# Mutating an antibody Fv against a KTSC domain-containing protein

Target, a KTSC domain-containing protein from Salibacter: MRIIKTIPNENFTVTIFDMNEKYVVKLEGGSIEQSYKVSKDGFSGVEELEEMLDDEFYDNAIKEHIALHDNLKKSYGRLKKKSST

Starting Fv, numbered sequentially along each chain: VH: EVQLVESGAEVKKPGASVKVSCKASGYTSTYYYIHWVRQAPGQRLEWMGWILADDGETKYSQKFQDRVTITRDTSASTAYMELSSLRSEDTAIYYCARGIPYFSSGYFPYTPLLISYWGQGTLVTVSS VL: QSALTQPASVSGSPGQSITISCTGTSSDVGDFYYVSWFQQHPGKAPKLMLYDVSKRASGVSSRFSGSKSGNTASLTISGLQAEDEADYYCSSDASGGKYVFGGGTKLTVL

Predicted structure:
Amino acid sequence: MRIIKTIPNENFTVTIFDMNEKYVVKLEGGSIEQSYKVSKDGFSGVEELEEMLDDEFYDNAIKEHIALHDNLKKSYGRLKKKSST
Amino acid sequence: EVQLVESGAEVKKPGASVKVSCKASGYTSTYYYIHWVRQAPGQRLEWMGWILADDGETKYSQKFQDRVTITRDTSASTAYMELSSLRSEDTAIYYCARGIPYFSSGYFPYTPLLISYWGQGTLVTVSS
Amino acid sequence: QSALTQPASVSGSPGQSITISCTGTSSDVGDFYYVSWFQQHPGKAPKLMLYDVSKRASGVSSRFSGSKSGNTASLTISGLQAEDEADYYCSSDASGGKYVFGGGTKLTVL
């Protein structure tokens, strides 16, 4: 898996990878990573993939990342509550 | 680049209301917060509340919750703060500021907001 | 809302290091990493310097550093310069998503 590009973003570290027959888009922030694997067959090249990663995509990715973080933290909180009780 | 431009200075009488606007530009996403923070002459910063541009959810400081209303117009990329029942001690500069979620490695159940960009401030003078 | 306590003023000479404290409670500083620091020059809006206790905002000099011990967060400025003369505010995104600011510290560079 080879890095093609890093995309500037205020909320995430955004990296596009070349992985055999797929592109992989990774969004990293805090304890959570989102990874989107898409077939190269659906794109004329990486530039068309970047066009798909629009403002609405990133807004939704923020919402999903918050939810994933909350799930992890709530689960940790339940674990520590058992220990203290 | 993100810019926040506030409406012009206002002079009001006690008992009146004021509505300050904050127009965001250079950022096309709607998943951001607009905070309102005031500063009386020579005084500390006071947080008043925020609005999420995406869905209009608000949160208010307990000090201001009975007198402040924060709204937004998504199509204009503009947030508004209205403060009612003005008193002379409400004389201050009113700032808007953009908050965005950031993903701390802390273990608490909510995501904090990063305040990074500020408007130029709006002077509101309340005098009889 | 809990207030964050800062010293009213701090002074130093060019080239020195200074530290500004920000003391709260376990519920706003001690248990969280959501402390930010802002610089404000006269007549200007605040500028973000540090967030997440110790992370520098984009374009902020490495002369600015932050730390936390117990219920106290600290801003340290090394190699003091004339342009560092400003007011400095800490903030906490206290639990429940509500913000609180410190009272501010006036830094004088002699």

All structures and changes in binding described here are computational predictions, unconfirmed by measurement.

## Heavy tyrosine 31 to tryptophan, light tyrosine 34 to arginine

This pair of mutations is predicted to impair binding, so the starting design remains the parent sequence. Heavy Tyr31, in CDR-H1, packs against target Ile62, Lys63 and Ile66, while light Tyr34 makes no lasting contact. The mutant cannot be placed reliably on the target, leaving the cause unclear.

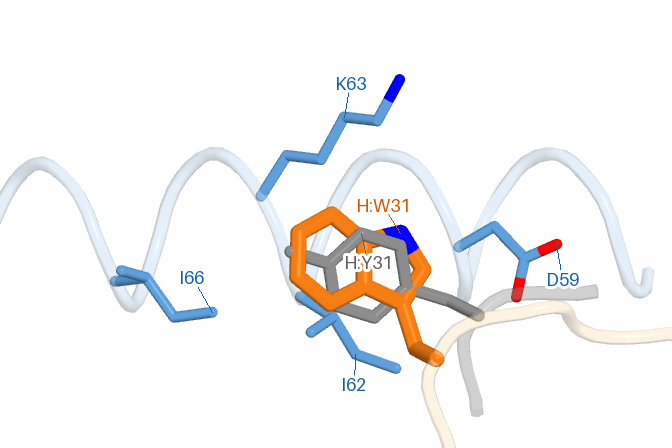
Heavy tyrosine 31 (gray) to tryptophan (orange), with target Asp59, Ile62, Lys63 and Ile66 (blue). These views use one predicted model apiece and draw its polar contacts as dashes; the discussion ignores those that don't recur across predictions.

## Heavy serine 29 to glycine

The mutation is expected to enhance affinity greatly, and this design becomes the parent sequence. Ser29 hydrogen-bonds to target Asp59, whereas glycine only grazes Asp55 and Asp59. In exchange, the heavy Tyr31 backbone bonds to Asp59, heavy Tyr107 bonds to target Tyr76, and heavy Pro109 packs against target Leu72. Glycine's small size and flexibility may let the loops settle more favorably.

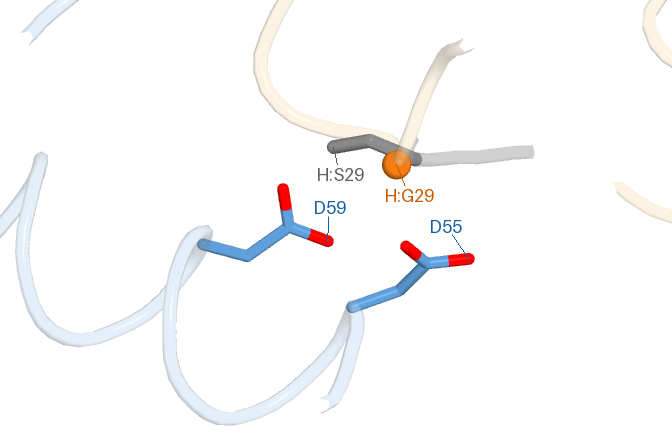
Heavy serine 29 to glycine, with target Asp55 and Asp59.

## Heavy arginine 98 to asparagine

By the model, this design is far less likely to bind, and it is discarded. Arg98, at the base of CDR-H3, forms a salt bridge with target Glu10. Asparagine is shorter and neutral, and no dependable pose emerges with it, suggesting that the charge pair anchors the loop.

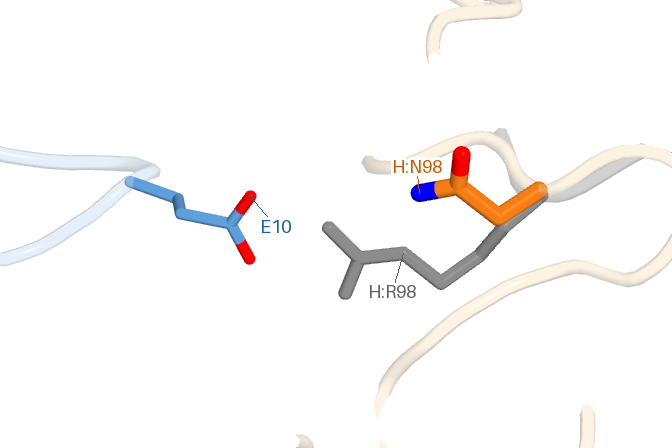
Heavy arginine 98 to asparagine, laid onto the parent's pose, with target Glu10.

## Heavy isoleucine 100 to tyrosine, threonine 111 to leucine

These mutations are predicted to be damaging and are dropped. Tyr100 preserves isoleucine's packing on target Glu10 and adds a hydrogen bond to its backbone, while position 111 stays peripheral. Despite gains elsewhere, heavy Pro101 loses target Ile62 and Ile66, so the larger ring may displace useful hydrophobic packing.

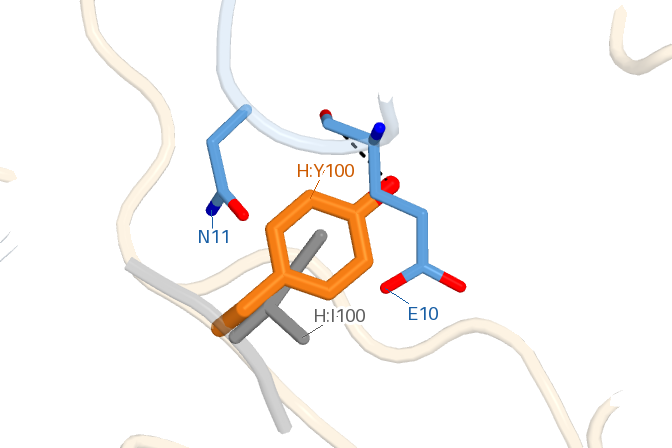
Heavy isoleucine 100 to tyrosine, with target Glu10 and Asn11.

## Heavy tyrosine 27 to serine, phenylalanine 103 to leucine

The design is expected to be a weaker binder, so the parent sequence stands. Ser27 loses only a glancing contact with target Glu10. Phe103 lies between target loop residues Asn11 and Phe12, strand residue Gly29, and helical His65, Ile66 and His69. Leucine keeps the backbone hydrogen bond to target Gly30 and reaches Ile62, but gives up Gly29, Ile66 and His69, perhaps filling the site less completely.

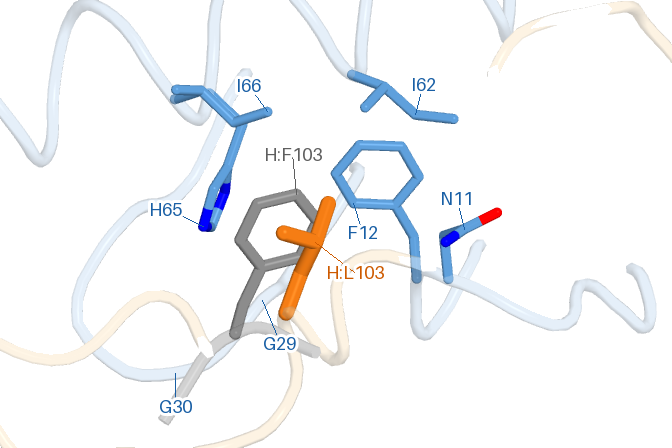
Heavy phenylalanine 103 to leucine, with target Asn11, Phe12, Gly29, Gly30, Ile62, His65 and Ile66.

## Heavy phenylalanine 103 to leucine, serine 104 to phenylalanine

Together these are predicted to impair binding severely, and neither is kept. Leu103 again loses target Gly29, Ile66 and His69. Phe104 packs on target Asn11 and Phe12, whereas serine brushes Gly30, Ser31 and His69. A neighboring ring apparently cannot replace the one at 103.

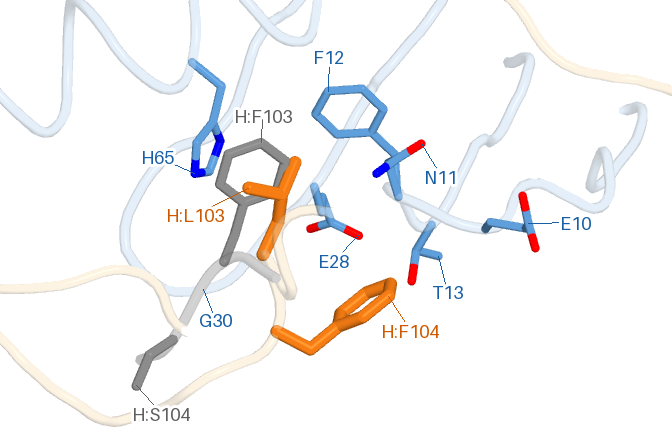
Heavy phenylalanine 103 to leucine and serine 104 to phenylalanine, with target Glu10, Asn11, Phe12, Thr13, Glu28, Gly30 and His65.

## Heavy arginine 98 to proline, phenylalanine 108 to isoleucine

A large reduction in affinity is expected, and the design is set aside. Proline cannot form the salt bridge to target Glu10, and isoleucine replaces a ring resting on target Lys73 and Tyr76. The pose is again uncertain. Losing Arg98 could suffice, so the effect of Ile108 is unresolved.

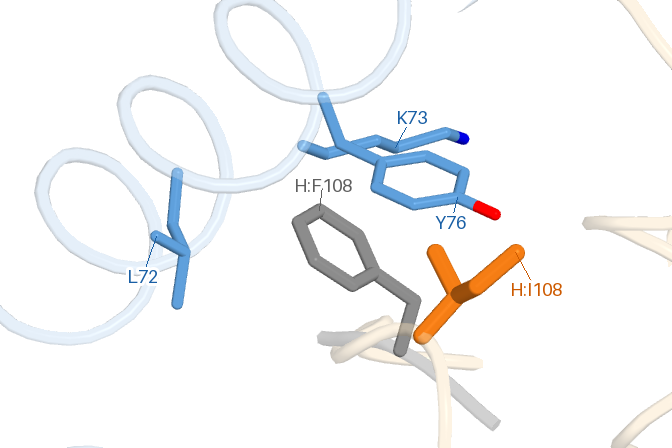
Heavy phenylalanine 108 to isoleucine, with target Leu72, Lys73 and Tyr76.

## Heavy proline 109 to valine, light glycine 30 to arginine

The model makes this design less likely to bind, leaving the parent sequence unchanged. Heavy Pro109 packs against target His69 and Leu72, but valine merely skims Lys73, and heavy Tyr107 loses target Tyr76. Light position 30 makes no steady contact in either form, which points tentatively to disruption of CDR-H3.

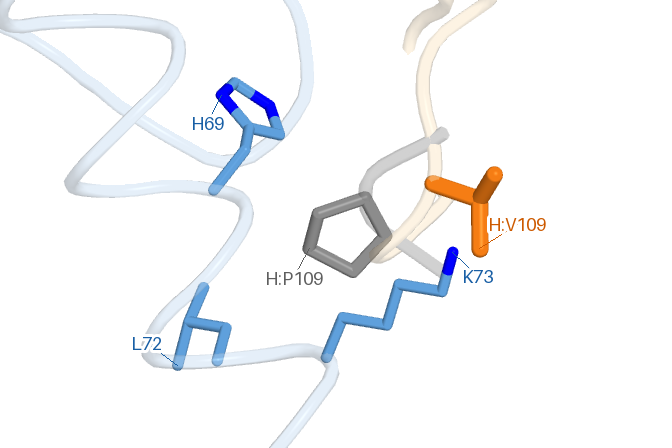
Heavy proline 109 to valine, with target His69, Leu72 and Lys73.

## Heavy aspartate 54 to tyrosine, tyrosine 110 to glutamate

The pair is predicted to improve binding, and both mutations enter the parent sequence. Asp54, in CDR-H2, forms a salt bridge with target Lys63 but sits near the like-charged Asp59. Neutral tyrosine packs against both and hydrogen-bonds to target Asn60. Glu110 packs and forms a salt bridge with target Lys73, where tyrosine had no stable contact. Relieved repulsion, the new charge pair, or both could be responsible.

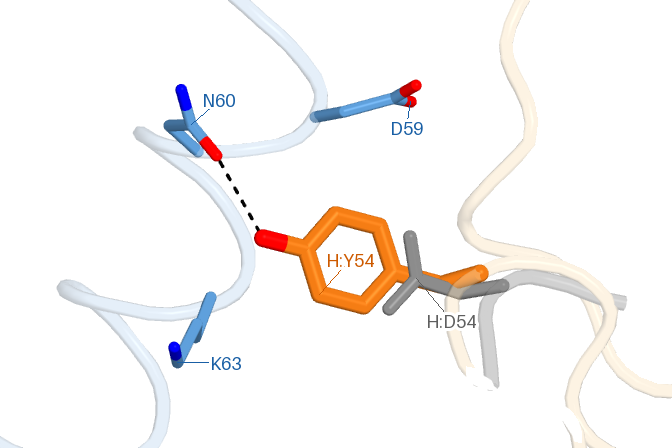
Heavy aspartate 54 to tyrosine, with target Asp59, Asn60 and Lys63.

## Heavy glycine 106 to isoleucine, proline 109 to threonine

This design is expected to be a stronger binder and becomes the parent sequence. Ile106 just reaches target His69, which glycine did not. Thr109 trades proline's packing on target His69, Leu72 and Lys73 for a backbone hydrogen bond to His69. The heavy Ser105 backbone now bonds to target Ser31 and heavy Tyr107 packs on Leu72, although heavy Glu110 loses its packing on Lys73. Either mutation might drive this apparent reshaping of the loop.

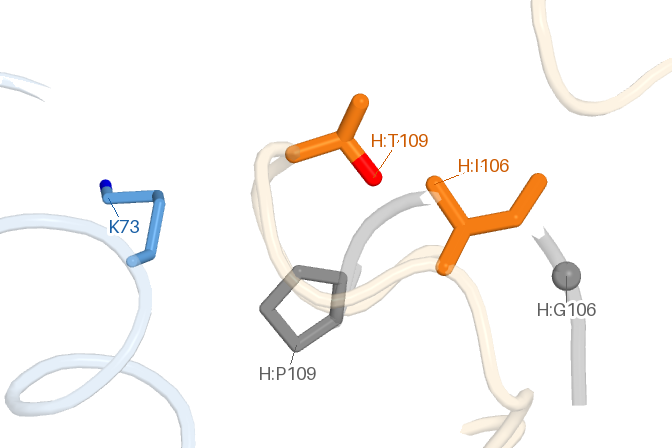
Heavy proline 109 to threonine and glycine 106 to isoleucine, with the old binder laid onto the new pose, and target Lys73.

## Heavy tyrosine 31 to arginine, tyrosine 117 to arginine

These mutations are predicted to be highly damaging and are rejected. Arg31 retains much of tyrosine's contact and adds a bond to the backbone of target Asp59, but loses Ile66. Heavy Tyr54 also loses target Asp59, Asn60 and Lys63, while Arg117 gives up only a faint contact with target Glu10. A positive charge may sit poorly beside Lys63 and the hydrophobic isoleucines.

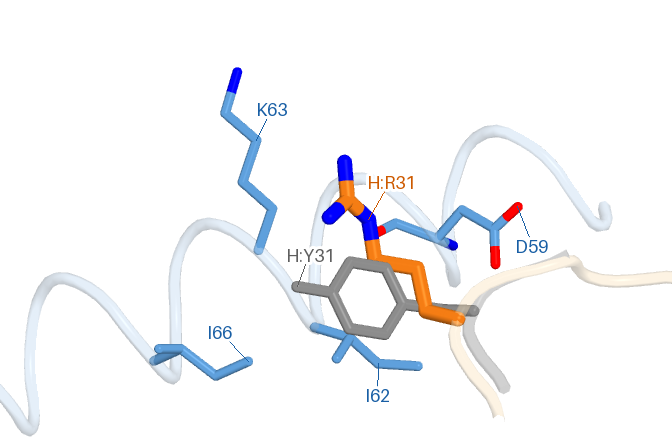
Heavy tyrosine 31 to arginine, with target Asp59, Ile62, Lys63 and Ile66.

## Heavy threonine 109 to isoleucine, threonine 111 to arginine

Affinity is expected to fall sharply, so the parent sequence is retained. Ile109 loses the backbone bond to target His69, and Arg111 loses threonine's light touch on target Ile66 and His69. Heavy Tyr107 leaves target Leu72 and Tyr76 as heavy Phe108 moves onto Leu72 and Lys73. Like valine, isoleucine at 109 may favor a less suitable loop shape, though neither is tested alone.

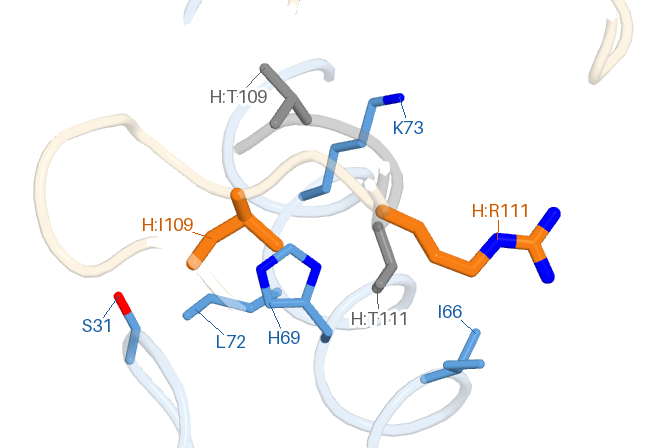
Heavy threonine 109 to isoleucine and threonine 111 to arginine, with the old binder laid onto the new pose, and target Ser31, Ile66, His69, Leu72 and Lys73.

## Heavy serine 104 to tyrosine, phenylalanine 108 to valine

The design is much less likely to bind, by the model, and is not carried forward. Unlike serine, Tyr104 hydrogen-bonds to target Thr13 and Glu28 and packs on Gly29. However, Val108 loses target Tyr76, and the backbone bonds from heavy Ser105 and Thr109 disappear. The new contacts seem not to repay these losses along the loop.

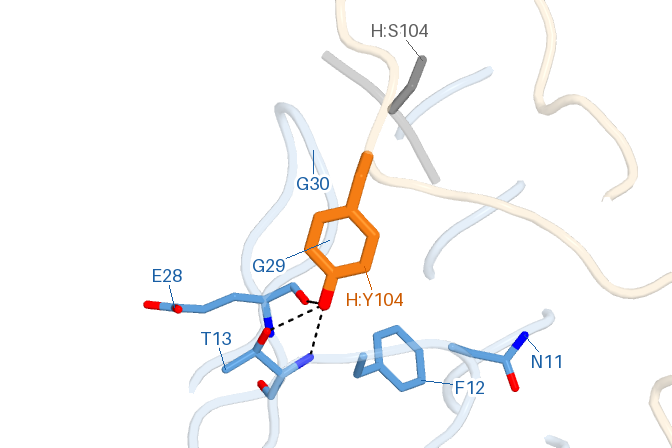
Heavy serine 104 to tyrosine, with target Asn11, Phe12, Thr13, Glu28, Gly29 and Gly30.

## Heavy phenylalanine 103 to asparagine

This single mutation is predicted to impair binding greatly and is discarded. Asparagine hydrogen-bonds to target Asn11, Gly30 and His65, but loses the ring's packing on Asn11, Phe12 and Ile66. Taken with the leucine designs, this suggests that the site needs a broad hydrophobic surface.

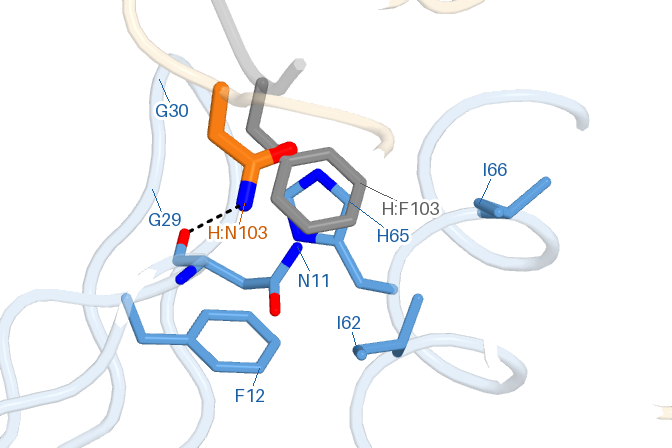
Heavy phenylalanine 103 to asparagine, with target Asn11, Phe12, Gly29, Gly30, Ile62, His65 and Ile66.

## Heavy isoleucine 106 to arginine

The mutation is predicted to be tolerated, with no clear gain, so Ile106 stays. Isoleucine grazes target His69, and arginine grazes His69 and Ser31. Such marginal contact probably explains why very different side chains fare alike.

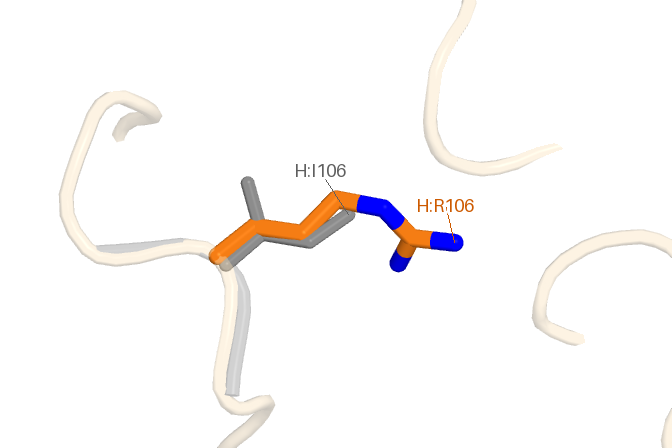
Heavy isoleucine 106 to arginine, with no target residue near enough to be drawn.

## Heavy glycine 29 to serine, tyrosine 107 to phenylalanine

This pair is expected to reduce affinity and is not adopted. Ser29 regains its hydrogen bond to target Asp59, and Phe107 packs on target Leu72 and Tyr76 as tyrosine does. Yet heavy Ile100 loses target Glu10, and heavy Pro101 loses target Ile62. This fits the earlier preference for glycine at 29, although the missing hydroxyl at 107 may contribute.

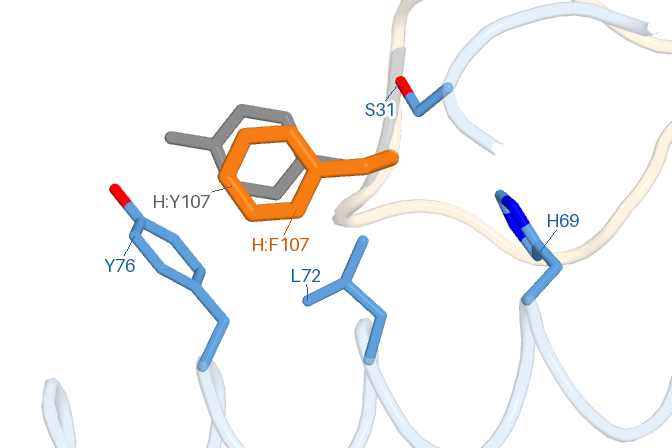
Heavy tyrosine 107 to phenylalanine, with target Ser31, His69, Leu72 and Tyr76.

## The resulting design

The best design carries heavy Gly29, Tyr54, Ile106, Thr109 and Glu110. It has a confidently modelled interface and is expected to be a far stronger binder than the starting design.

Final sequence: VH: EVQLVESGAEVKKPGASVKVSCKASGYTGTYYYIHWVRQAPGQRLEWMGWILAYDGETKYSQKFQDRVTITRDTSASTAYMELSSLRSEDTAIYYCARGIPYFSSIYFTETPLLISYWGQGTLVTVSS VL: QSALTQPASVSGSPGQSITISCTGTSSDVGDFYYVSWFQQHPGKAPKLMLYDVSKRASGVSSRFSGSKSGNTASLTISGLQAEDEADYYCSSDASGGKYVFGGGTKLTVL

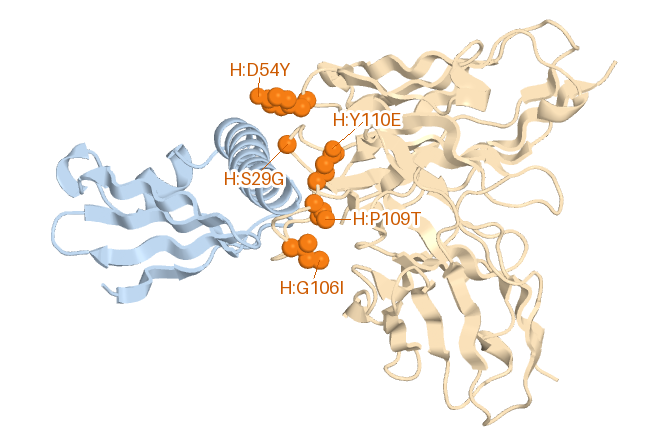
The final complex, with the target pale blue, the binder pale orange and the side chains that differ from the start as orange spheres.

## What this target wants from a binder

The predictions favor an interface carried by the heavy chain. Its clearest requirements are positively charged Arg98 opposite target Glu10 and aromatic Phe103 between target Phe12 and the His65–Ile66 stretch of helix. Beside them, heavy Ile100 packs on Glu10 and heavy Pro101 on target Ile62 and Ile66.

Around target Asp55 and Asp59, the model favors flexible heavy Gly29 between the hydrogen-bonding Thr28 and Thr30. Evidence from paired mutations also supports tyrosines at heavy 31 and 54 against target Asp59 and Lys63, aromatic rings at heavy 107 and 108 against target Tyr76, and heavy Thr109 with its backbone bonded to target His69. Heavy Glu110 offers a complementary charge near target Lys73, though it is not a firm contact in the final model. Heavy 106 accepts either isoleucine or arginine.

The predictions argue against removing Arg98 or shrinking Phe103 and, less decisively, against large rings at heavy 100 or 104, tryptophan or arginine at heavy 31, and valine or isoleucine at heavy 109. Above all, they disfavor gaining a hydrogen bond at the expense of the surrounding packing.